The target was methyl-coenzyme M reductase I operon protein D from Methanothermobacter thermautotrophicus.

Target sequence: MDVQIFPHRLLGADTTEKLLNRLEDISGVKRMVIHGQRLPPEDHPDRRIISVKGHEFELQVKTGRVLLEIEDEDTIADIKRVCEDLLPFGYDVTPGKYIRTQKTVTDEIKYGEDLDKVPEELIGLTDQNARLSERATIIKRKKEH

Starting antibody Fv, with heavy chain (HC) and light chain (LC) each numbered sequentially: VH: QVQLQESGPGLVKPSETLSLTCTVSGFSVSGYELHWVRQAPGKGLEWLGVIDDRDYTYYNTPFTSRLTISVDTSKNQFSLKLSSVTAADTAVYYCARLRMMAFDHWGQGTLVTVSS VL: EIVLTQSPDFQSVTPKEKVTITCRASQSVDMFLHWYQQKPDQSPKLLIKHAFILHSGIPSRFSGSGSGTDFTLTINSLEAEDAATYYCQQSVDWLLTFGQGTKLEIK

Structure prediction before any mutation:
């Protein structure tokens, strides 16, 4: 199932980095996608590389919402505890369907003949701006086995 | 009871600087992005710019050389200065709070007339 | 710059009828499209955020739909107090923009 975290204000790079690291520590969180407001083309302090569990990502947005694929409803309580610690201005956490797991016609148009070579974490995203920041935002949960 | 209220002179001479203050209550200016929007008489809404929580400012392209937005957290206020005004700058000026990526609260607006 | 084009510019409407206003974006704004109502001599008021989420205190006769580039504001059973100018606005980009407005009058 999926969950949306919608902070009441846009998040800068420092808060985004802390939030993603804390969310990655939650065993029930499988994927994370960031969507937000595109940064201006000039230098901006939030256009920087962040580190999530040793993996580096370049942010292209101020974070407006975080989309999570989670194992079950029990994970939501853990997510809310992290948000309560890190988002003092408030947040909304809403269950729903935000991250698609199936290839779509839009994915076929976008990738064409290369569709079978595209990493699974890039497939079925419903949000164009999330895909623009994907190198900073799609984090696979756990080593598969 | 979130409130924003614009204040400043209603009449400004051409070539001078338009200066407005937004006084905020019910929340801290340091907690949210605060924006200025204007509306010329009989016209639509025009976004002017913002000061964010890092005190970084972004201005709409036509205003980059003339607009300054600043914040005074001790007074819970933020301000707009628009230099070298002309009659085209006559408008109602609004301050607004961005929350969840939408303007959830607006000031009442203040009419500024640029006239000789 | 993301240009938002509303349709129609003006509409004269009979009370109790359904009204539809559209907003088209020059590029995808995802769901970060918002609707405001502005009555004469008043500041704008948020009606709908994120394409379809009704803001607190707004009557249920207002609804929104769409995603990407094509969005609709619907007023079911128009009331006299709904005479106003309506604006769409996007926040997917740092450079925020509004549609040109749609003025509704009551016949």
């Amino acid at each position: 199932m999926d969950v949306q975290i919608f902070p009441h204000r846009l998040l800068g790079a420092d808060t985004t980095e802390k939030l993603l690291n804390r969310l990655e520590d939650i065993s029930g969180v499988k994927r994370m996608v960031i969507h937000g407001q595109r940064l201006p083309p000039e230098d901006h302090p939030d256009r920087r590389i962040i580190s999530v569990k040793g993996h580096e990502f370049e942010l292209q947005v101020k974070t407006g919402r975080v989309l999570l694929e989670i194992e079950d409803e029990d994970t939501i309580a853990d997510i809310k505890r992290v948000c309560e610690d890190l988002l003092p201005f408030g947040y909304d956490v809403t269950p729903g369907k935000y991250i698609r797991t199936q290839k779509t016609v839009t994915d076929e148009i976008k990738y064409g003949e290369d569709l079978d070579k595209v990493p699974e974490e890039l497939i079925g995203l419903t949000d164009q701006n999330a895909r623009l920041s994907e190198r900073a935002t799609i984090i696979k949960r756990k080593k598969e086995h | 009871q979130v409130q924003l209220q614009e204040s400043g002179p209603g009449l400004v001479k051409p070539s001078e600087t338009l200066s407005l203050t937004c006084t905020v209550s019910g929340f801290s200016v340091s907690g949210y992005e605060l924006h200025w929007v204007r509306q010329a008489p009989g016209k639509g809404l025009e976004w002017l710019g913002v000061i964010d929580d890092r005190d970084y400012t972004y201005y709409n392209t036509p205003f980059t050389s003339r607009l300054t937005i600043s914040v005074d957290t001790s007074k819970n206020q933020f301000s707009l200065k628009l230099s070298s005004v002309t009659a085209a700058d006559t408008a109602v000026y609004y301050c607004a709070r961005l929350r969840m990526m939408a303007f959830d609260h607006w000031g009442q607006g203040t009419l500024v007339t640029v006239s000789s | 710059e993301i240009v938002l084009t509303q349709s129609p510019d003006f509409q004269s409407v009979t009370p109790k009828e359904k009204v539809t206003i559209t907003c088209r974006a020059s590029q995808s704004v995802d769901m970060f499209l918002h609707w405001y109502q502005q009555k004469p001599d008043q500041s704008p008021k948020l009606l709908i955020k994120h394409a379809f989420i009704l803001h607190s205190g707004i009557p249920s006769r207002f609804s929104g739909s769409g995603s990407g580039t094509d969005f609709t504001l619907t007023i079911n059973s128009l009331e006299a107090e709904d005479a106003a100018t309506y604006y769409c606005q996007q926040s997917v980009d740092w450079l925020l923009t509004f549609g040109q407005g749609t003025k509704l009058e009551i016949k």

All structures and binding changes were computational predictions, not laboratory measurements.

## Design 1: LC Trp94Tyr

In the starting template, LC Trp94 of CDR-L3 lay along target Arg38, Leu39, Pro40 and Pro41 and shared a backbone hydrogen bond with Arg38. With tyrosine in its place, predicted binding was weaker. The smaller ring reached only the prolines and the backbone bond disappeared, suggesting that tryptophan helped seat the loop in this template.

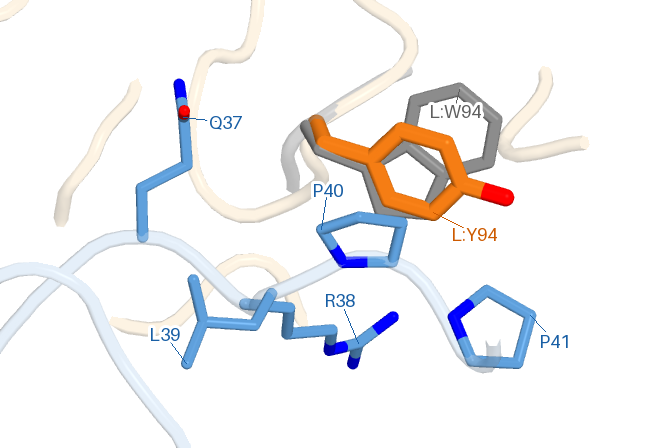
LC Trp94Tyr, with the old side chain gray, the new one orange and target Gln37 through Pro41 blue. Dashes in these pictures mark polar contacts in a single prediction; the discussion ignores those that don't recur across predictions.

## Design 2: HC Tyr56Phe

HC Tyr56 in CDR-H2 rested against target His44 and Pro45. Removing its hydroxyl by mutation to phenylalanine gave a predicted loss. The ring kept only the Pro45 contact, and HC Asp52 now sat near target Asp46, where like charges may have repelled.

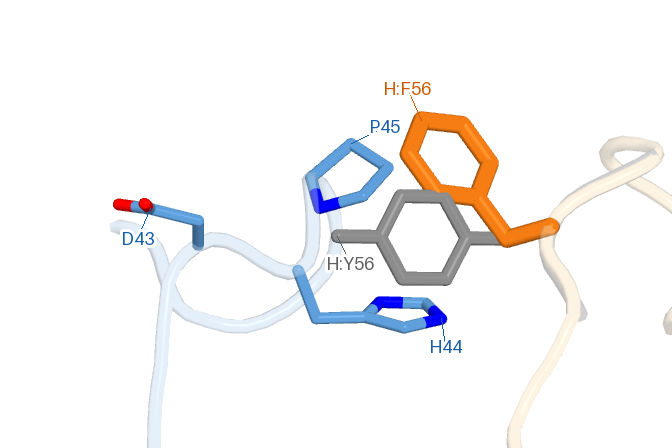
HC Tyr56Phe beside target Asp43, His44 and Pro45.

## Design 3: HC Tyr56Ala

Alanine at the same position removed the whole ring that met target His44 and Pro45. Predicted affinity was essentially unchanged, and the template was kept. Alanine only grazed those residues, so the ring appeared dispensable. HC Asp52 again approached target Asp46, making that repulsion a poor explanation for the phenylalanine result.

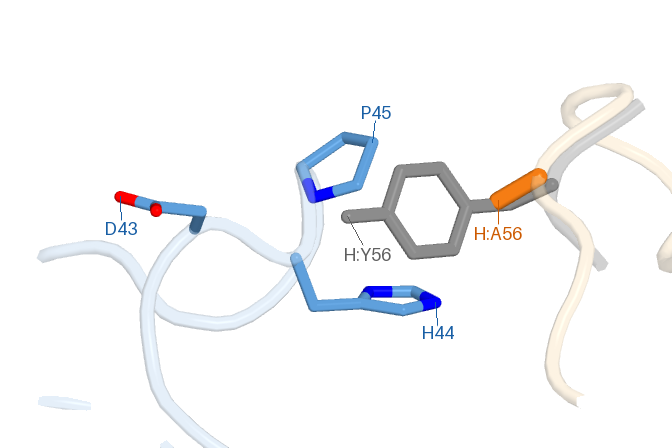
HC Tyr56Ala beside target Asp43, His44 and Pro45.

## Design 4: LC Ser91Gln

LC Ser91 in CDR-L3, whose backbone hydrogen-bonded to target Gln37, became glutamine. The design ranked lower. That bond was lost, as was packing between HC Met101 and target Phe6. The longer side chain may have crowded the neighboring loops.

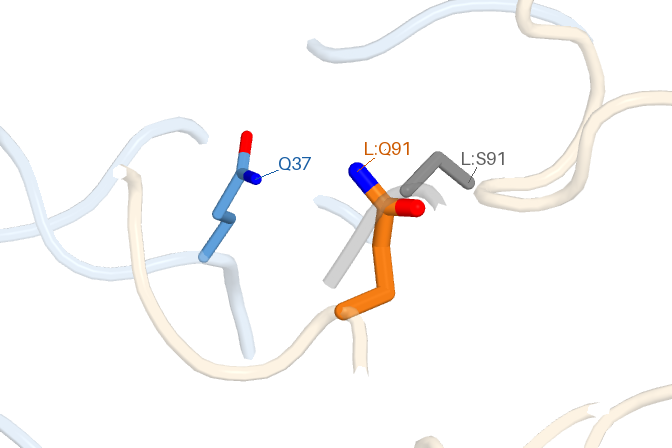
LC Ser91Gln with target Gln37.

## Design 5: HC Arg99Tyr

Tyrosine replaced HC Arg99, a CDR-H3 residue that lay against target His8 and hydrogen-bonded to it. Predicted affinity fell. Tyrosine preserved both interactions, so the cost probably arose nearby: HC Asp53 lost its salt bridge to target Arg9, and HC Met100 lost contact with target Phe6.

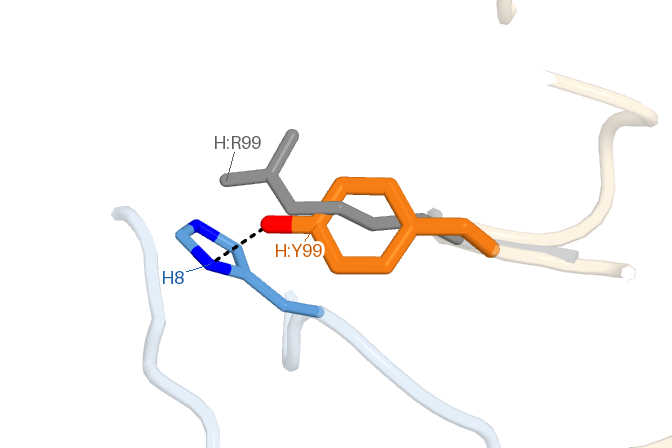
HC Arg99Tyr with target His8.

## Design 6: LC Val92Ala

LC Val92 in CDR-L3, which shared a backbone hydrogen bond with target Arg38, was trimmed to alanine. A slight predicted gain made this design the new template. The bond survived and no contact was added, leaving the gain without a clear structural explanation.

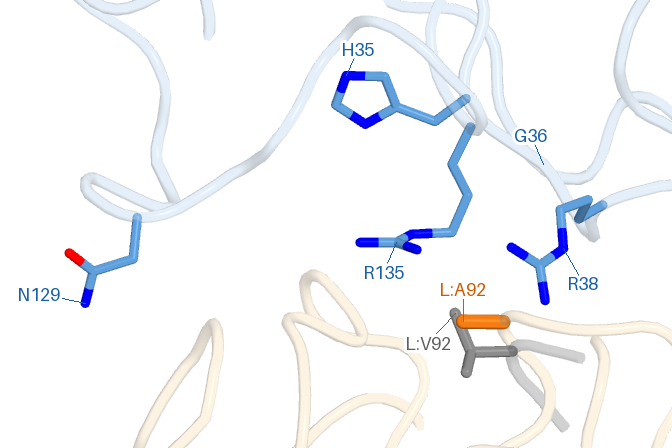
LC Val92Ala near target His35, Gly36 and Arg38.

## Design 7: LC Asp93Met

LC Asp93 in CDR-L3 packed against target Arg38 and formed a salt bridge with it. The methionine variant was expected to be a much weaker binder. Its neutral side chain touched target Pro40 instead, and losing the charge pair was the likely cause.

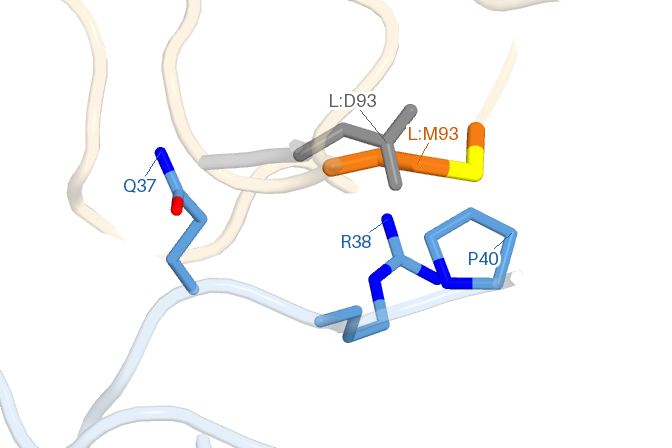
LC Asp93Met with target Gln37, Arg38 and Pro40.

## Design 8: LC Phe32Gln

LC Phe32 in CDR-L1 covered target His35, Gly36 and Arg65. Mutation to glutamine left predicted binding about the same and was not adopted. The amide hydrogen-bonded to the target Gly36 backbone, perhaps offsetting the lost aromatic packing.

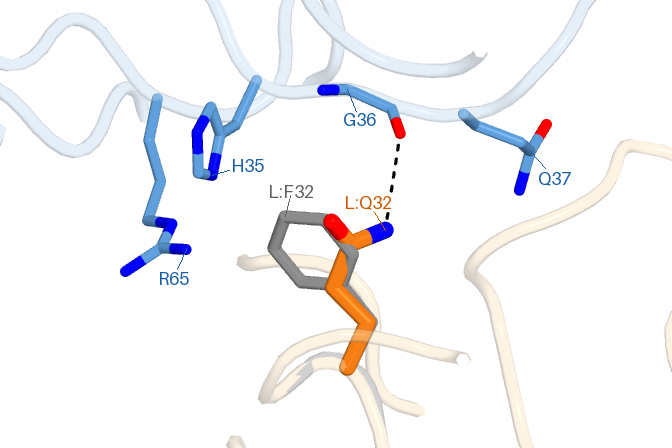
LC Phe32Gln with target His35, Gly36, Gln37 and Arg65.

## Design 9: HC Asp52Asn/LC Ser28Leu/LC Asp93Glu

These mutations altered HC Asp52 and LC Asp93, salt-bridged to target Lys62 and Arg38 respectively, and LC Ser28, whose backbone bonded to target Arg135. Together they produced a large predicted loss.

HC Asn52 made only glancing contacts, LC Leu28 met target Gln128, and LC Glu93 touched target Arg38 without a salt bridge. No single mutation could be blamed, although the result fitted Design 7 in suggesting that the Arg38 bridge mattered. Glutamate kept the charge, but may have been too long to position it.

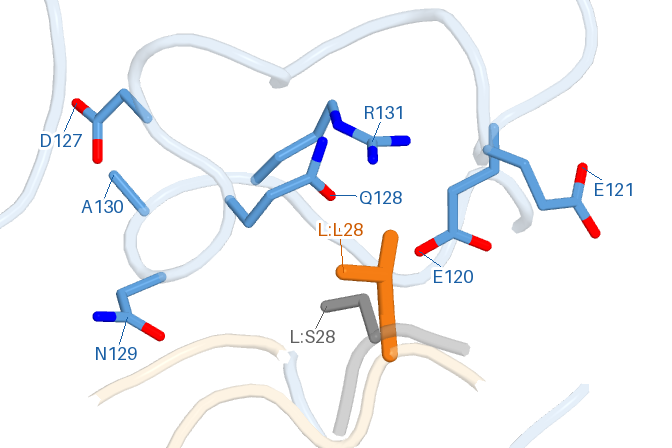
LC Ser28Leu near target Asp127 through Arg131.

## Design 10: HC Met100Gln

HC Met100 in CDR-H3 nestled against target Phe6 and His8, pairing its backbone with that of His8. With glutamine there, the design ranked slightly higher and became the template. Glutamine retained those contacts and added hydrogen bonds to target Asp92 and the Phe6 backbone. Similar in size to methionine, it probably filled the same space while satisfying nearby polar groups.

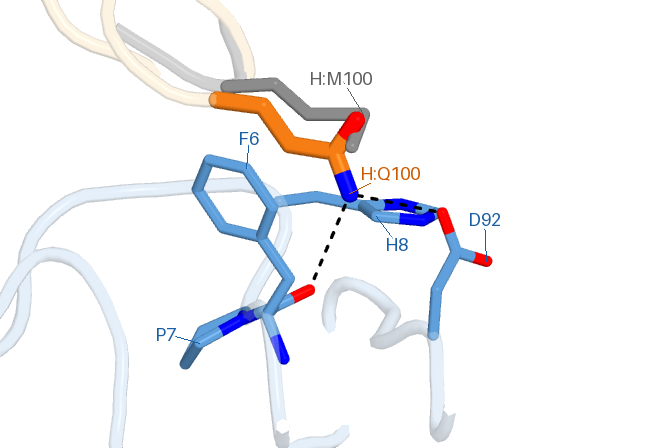
HC Met100Gln with target Phe6, Pro7, His8 and Asp92.

## Design 11: LC Phe32His

LC Phe32, now contacting target His35 and Gly36, was changed to histidine. Predicted binding weakened. Histidine kept both contacts and, like glutamine earlier, bonded to the Gly36 backbone, so local contacts did not explain the loss. Elsewhere, the HC Asp53 salt bridge to target Arg9 vanished, though that had happened without penalty in Design 3.

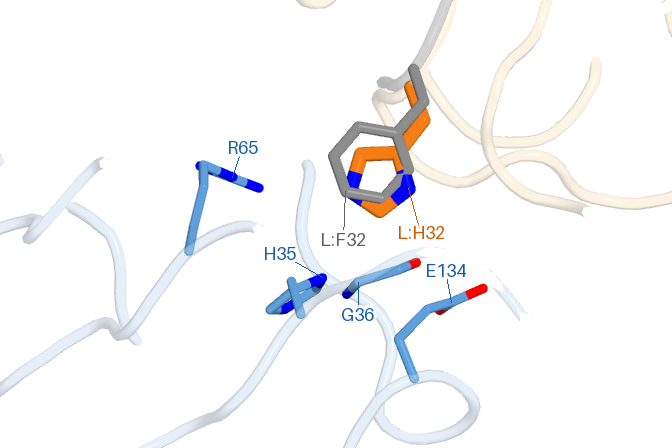
LC Phe32His with target His35, Gly36, Arg65 and Glu134.

## Design 12: HC Gly31Asp/HC Tyr58Glu/LC Asp30Leu

Before these mutations, the HC Gly31 backbone bonded to target Arg9, while HC Tyr58 touched target Pro40 and His44, hydrogen-bonding to the latter. LC Asp30 bonded to target His35 and Ser133 and formed a salt bridge with Arg135. Predicted affinity rose, and all three mutations entered the template.

HC Asp31 kept the backbone bond, HC Glu58 kept only the Pro40 contact, and LC Leu30 settled against target Ala130. With polar contacts lost, the reason was unclear. The new acids might have complemented target Arg9 and Lys62 at a distance, or leucine might have been easier to bury than aspartate, but no mutation was tested alone.

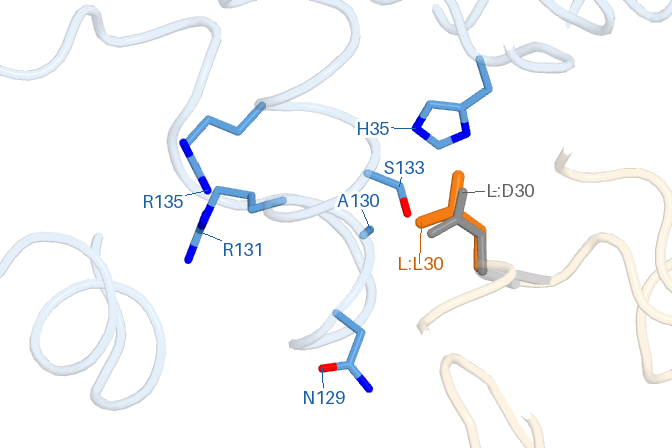
LC Asp30Leu near target His35, Ala130, Ser133 and Arg135.

## Design 13: HC Gln100Tyr

Tyrosine replaced HC Gln100, which hydrogen-bonded to target Asp92 and the backbones of Phe6 and His8. The result was a predicted loss. Tyrosine touched all three and bonded to His8 and Asp92, but lacked the bond to the Phe6 backbone. A slim, flexible amide may have suited this site better than a bulky ring.

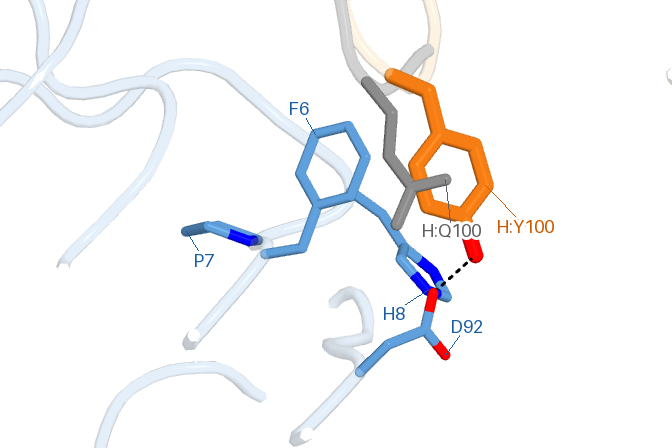
HC Gln100Tyr with target Phe6, Pro7, His8 and Asp92.

## Design 14: LC Trp94Tyr

The first mutation was repeated in the current template, where LC Trp94 lay along target Arg38 through Pro40 and still bonded to the Arg38 backbone. The design ranked about level, and tryptophan stayed. This time tyrosine preserved the bond and the packing, and also reached target Pro41. Seating of the loop therefore seemed to matter more than the identity of the ring.

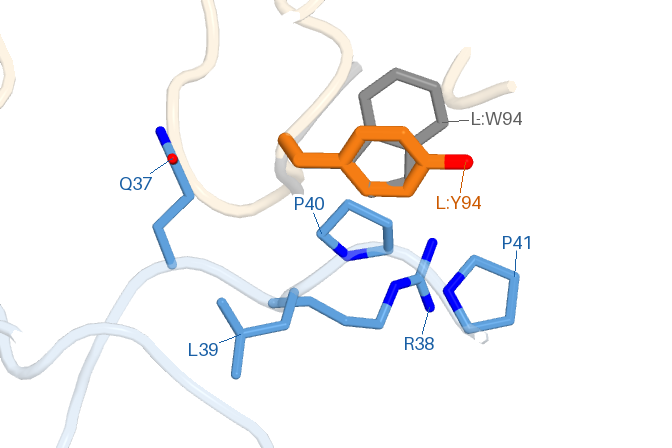
LC Trp94Tyr alongside target Gln37 through Pro41.

## Design 15: LC Ile53Thr

LC Ile53 in CDR-L2, which had no consistent contact with the target, became threonine. Predicted binding was slightly stronger, and the mutation was kept. Threonine made no lasting contact either, but LC Leu30 now touched target His35, so any benefit was probably indirect.

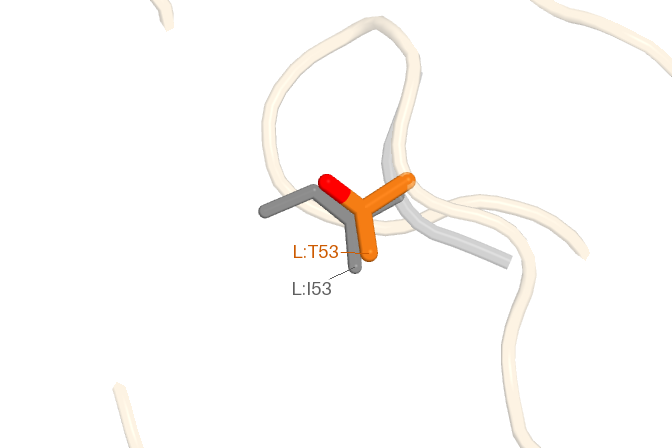
LC Ile53Thr, with no target residue close enough to show.

## The final design and what the predictions favored

Design 15 was the best overall and was expected to be a much stronger binder than the starting antibody, with a confidently modelled interface. It carried HC Gly31Asp/Tyr58Glu/Met100Gln and LC Asp30Leu/Ile53Thr/Val92Ala.

Final sequence: VH: QVQLQESGPGLVKPSETLSLTCTVSGFSVSDYELHWVRQAPGKGLEWLGVIDDRDYTEYNTPFTSRLTISVDTSKNQFSLKLSSVTAADTAVYYCARLRQMAFDHWGQGTLVTVSS VL: EIVLTQSPDFQSVTPKEKVTITCRASQSVLMFLHWYQQKPDQSPKLLIKHAFTLHSGIPSRFSGSGSGTDFTLTINSLEAEDAATYYCQQSADWLLTFGQGTKLEIK

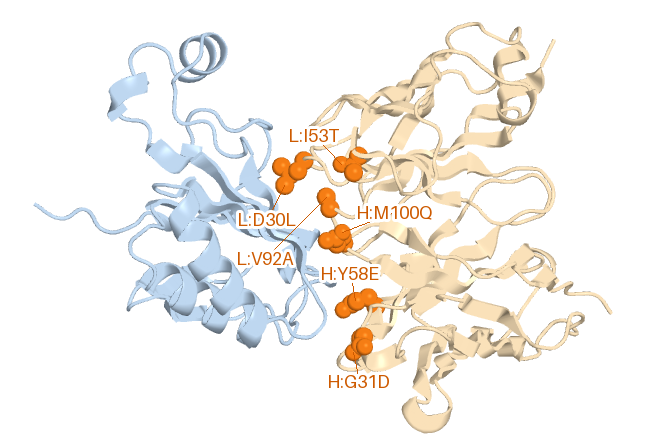
The final complex, with the target pale blue, the antibody pale orange and the mutated side chains as orange spheres.

The predictions favored a CDR-L3 held against target Gln37 and Arg38 by backbone hydrogen bonds. That meant small side chains at LC 91 and 92, aspartate at LC 93 to pair with Arg38, and an aromatic at LC 94, most reliably tryptophan, over target Leu39 and Pro40. At target Phe6, His8 and Asp92, they favored arginine at HC 99 and glutamine at HC 100, both combining packing with hydrogen bonds.

The best model also paired HC Glu33 and HC Asp52 with target Lys62, HC Asp53 with target Arg9, and HC Arg54 with target Asp46, though none of these pairs was tested alone. HC Asp31, HC Glu58 and LC Leu30 were favored only as a set, and LC Thr53 only slightly.

The predictions argued most strongly against losing the salt bridge to target Arg38. They also disfavored glutamine at LC 91 and tyrosine at HC 99 or 100. Nor were conservative swaps automatically safe: HC 56 tolerated alanine but not phenylalanine, and LC 32 tolerated glutamine but, in a later template, not histidine.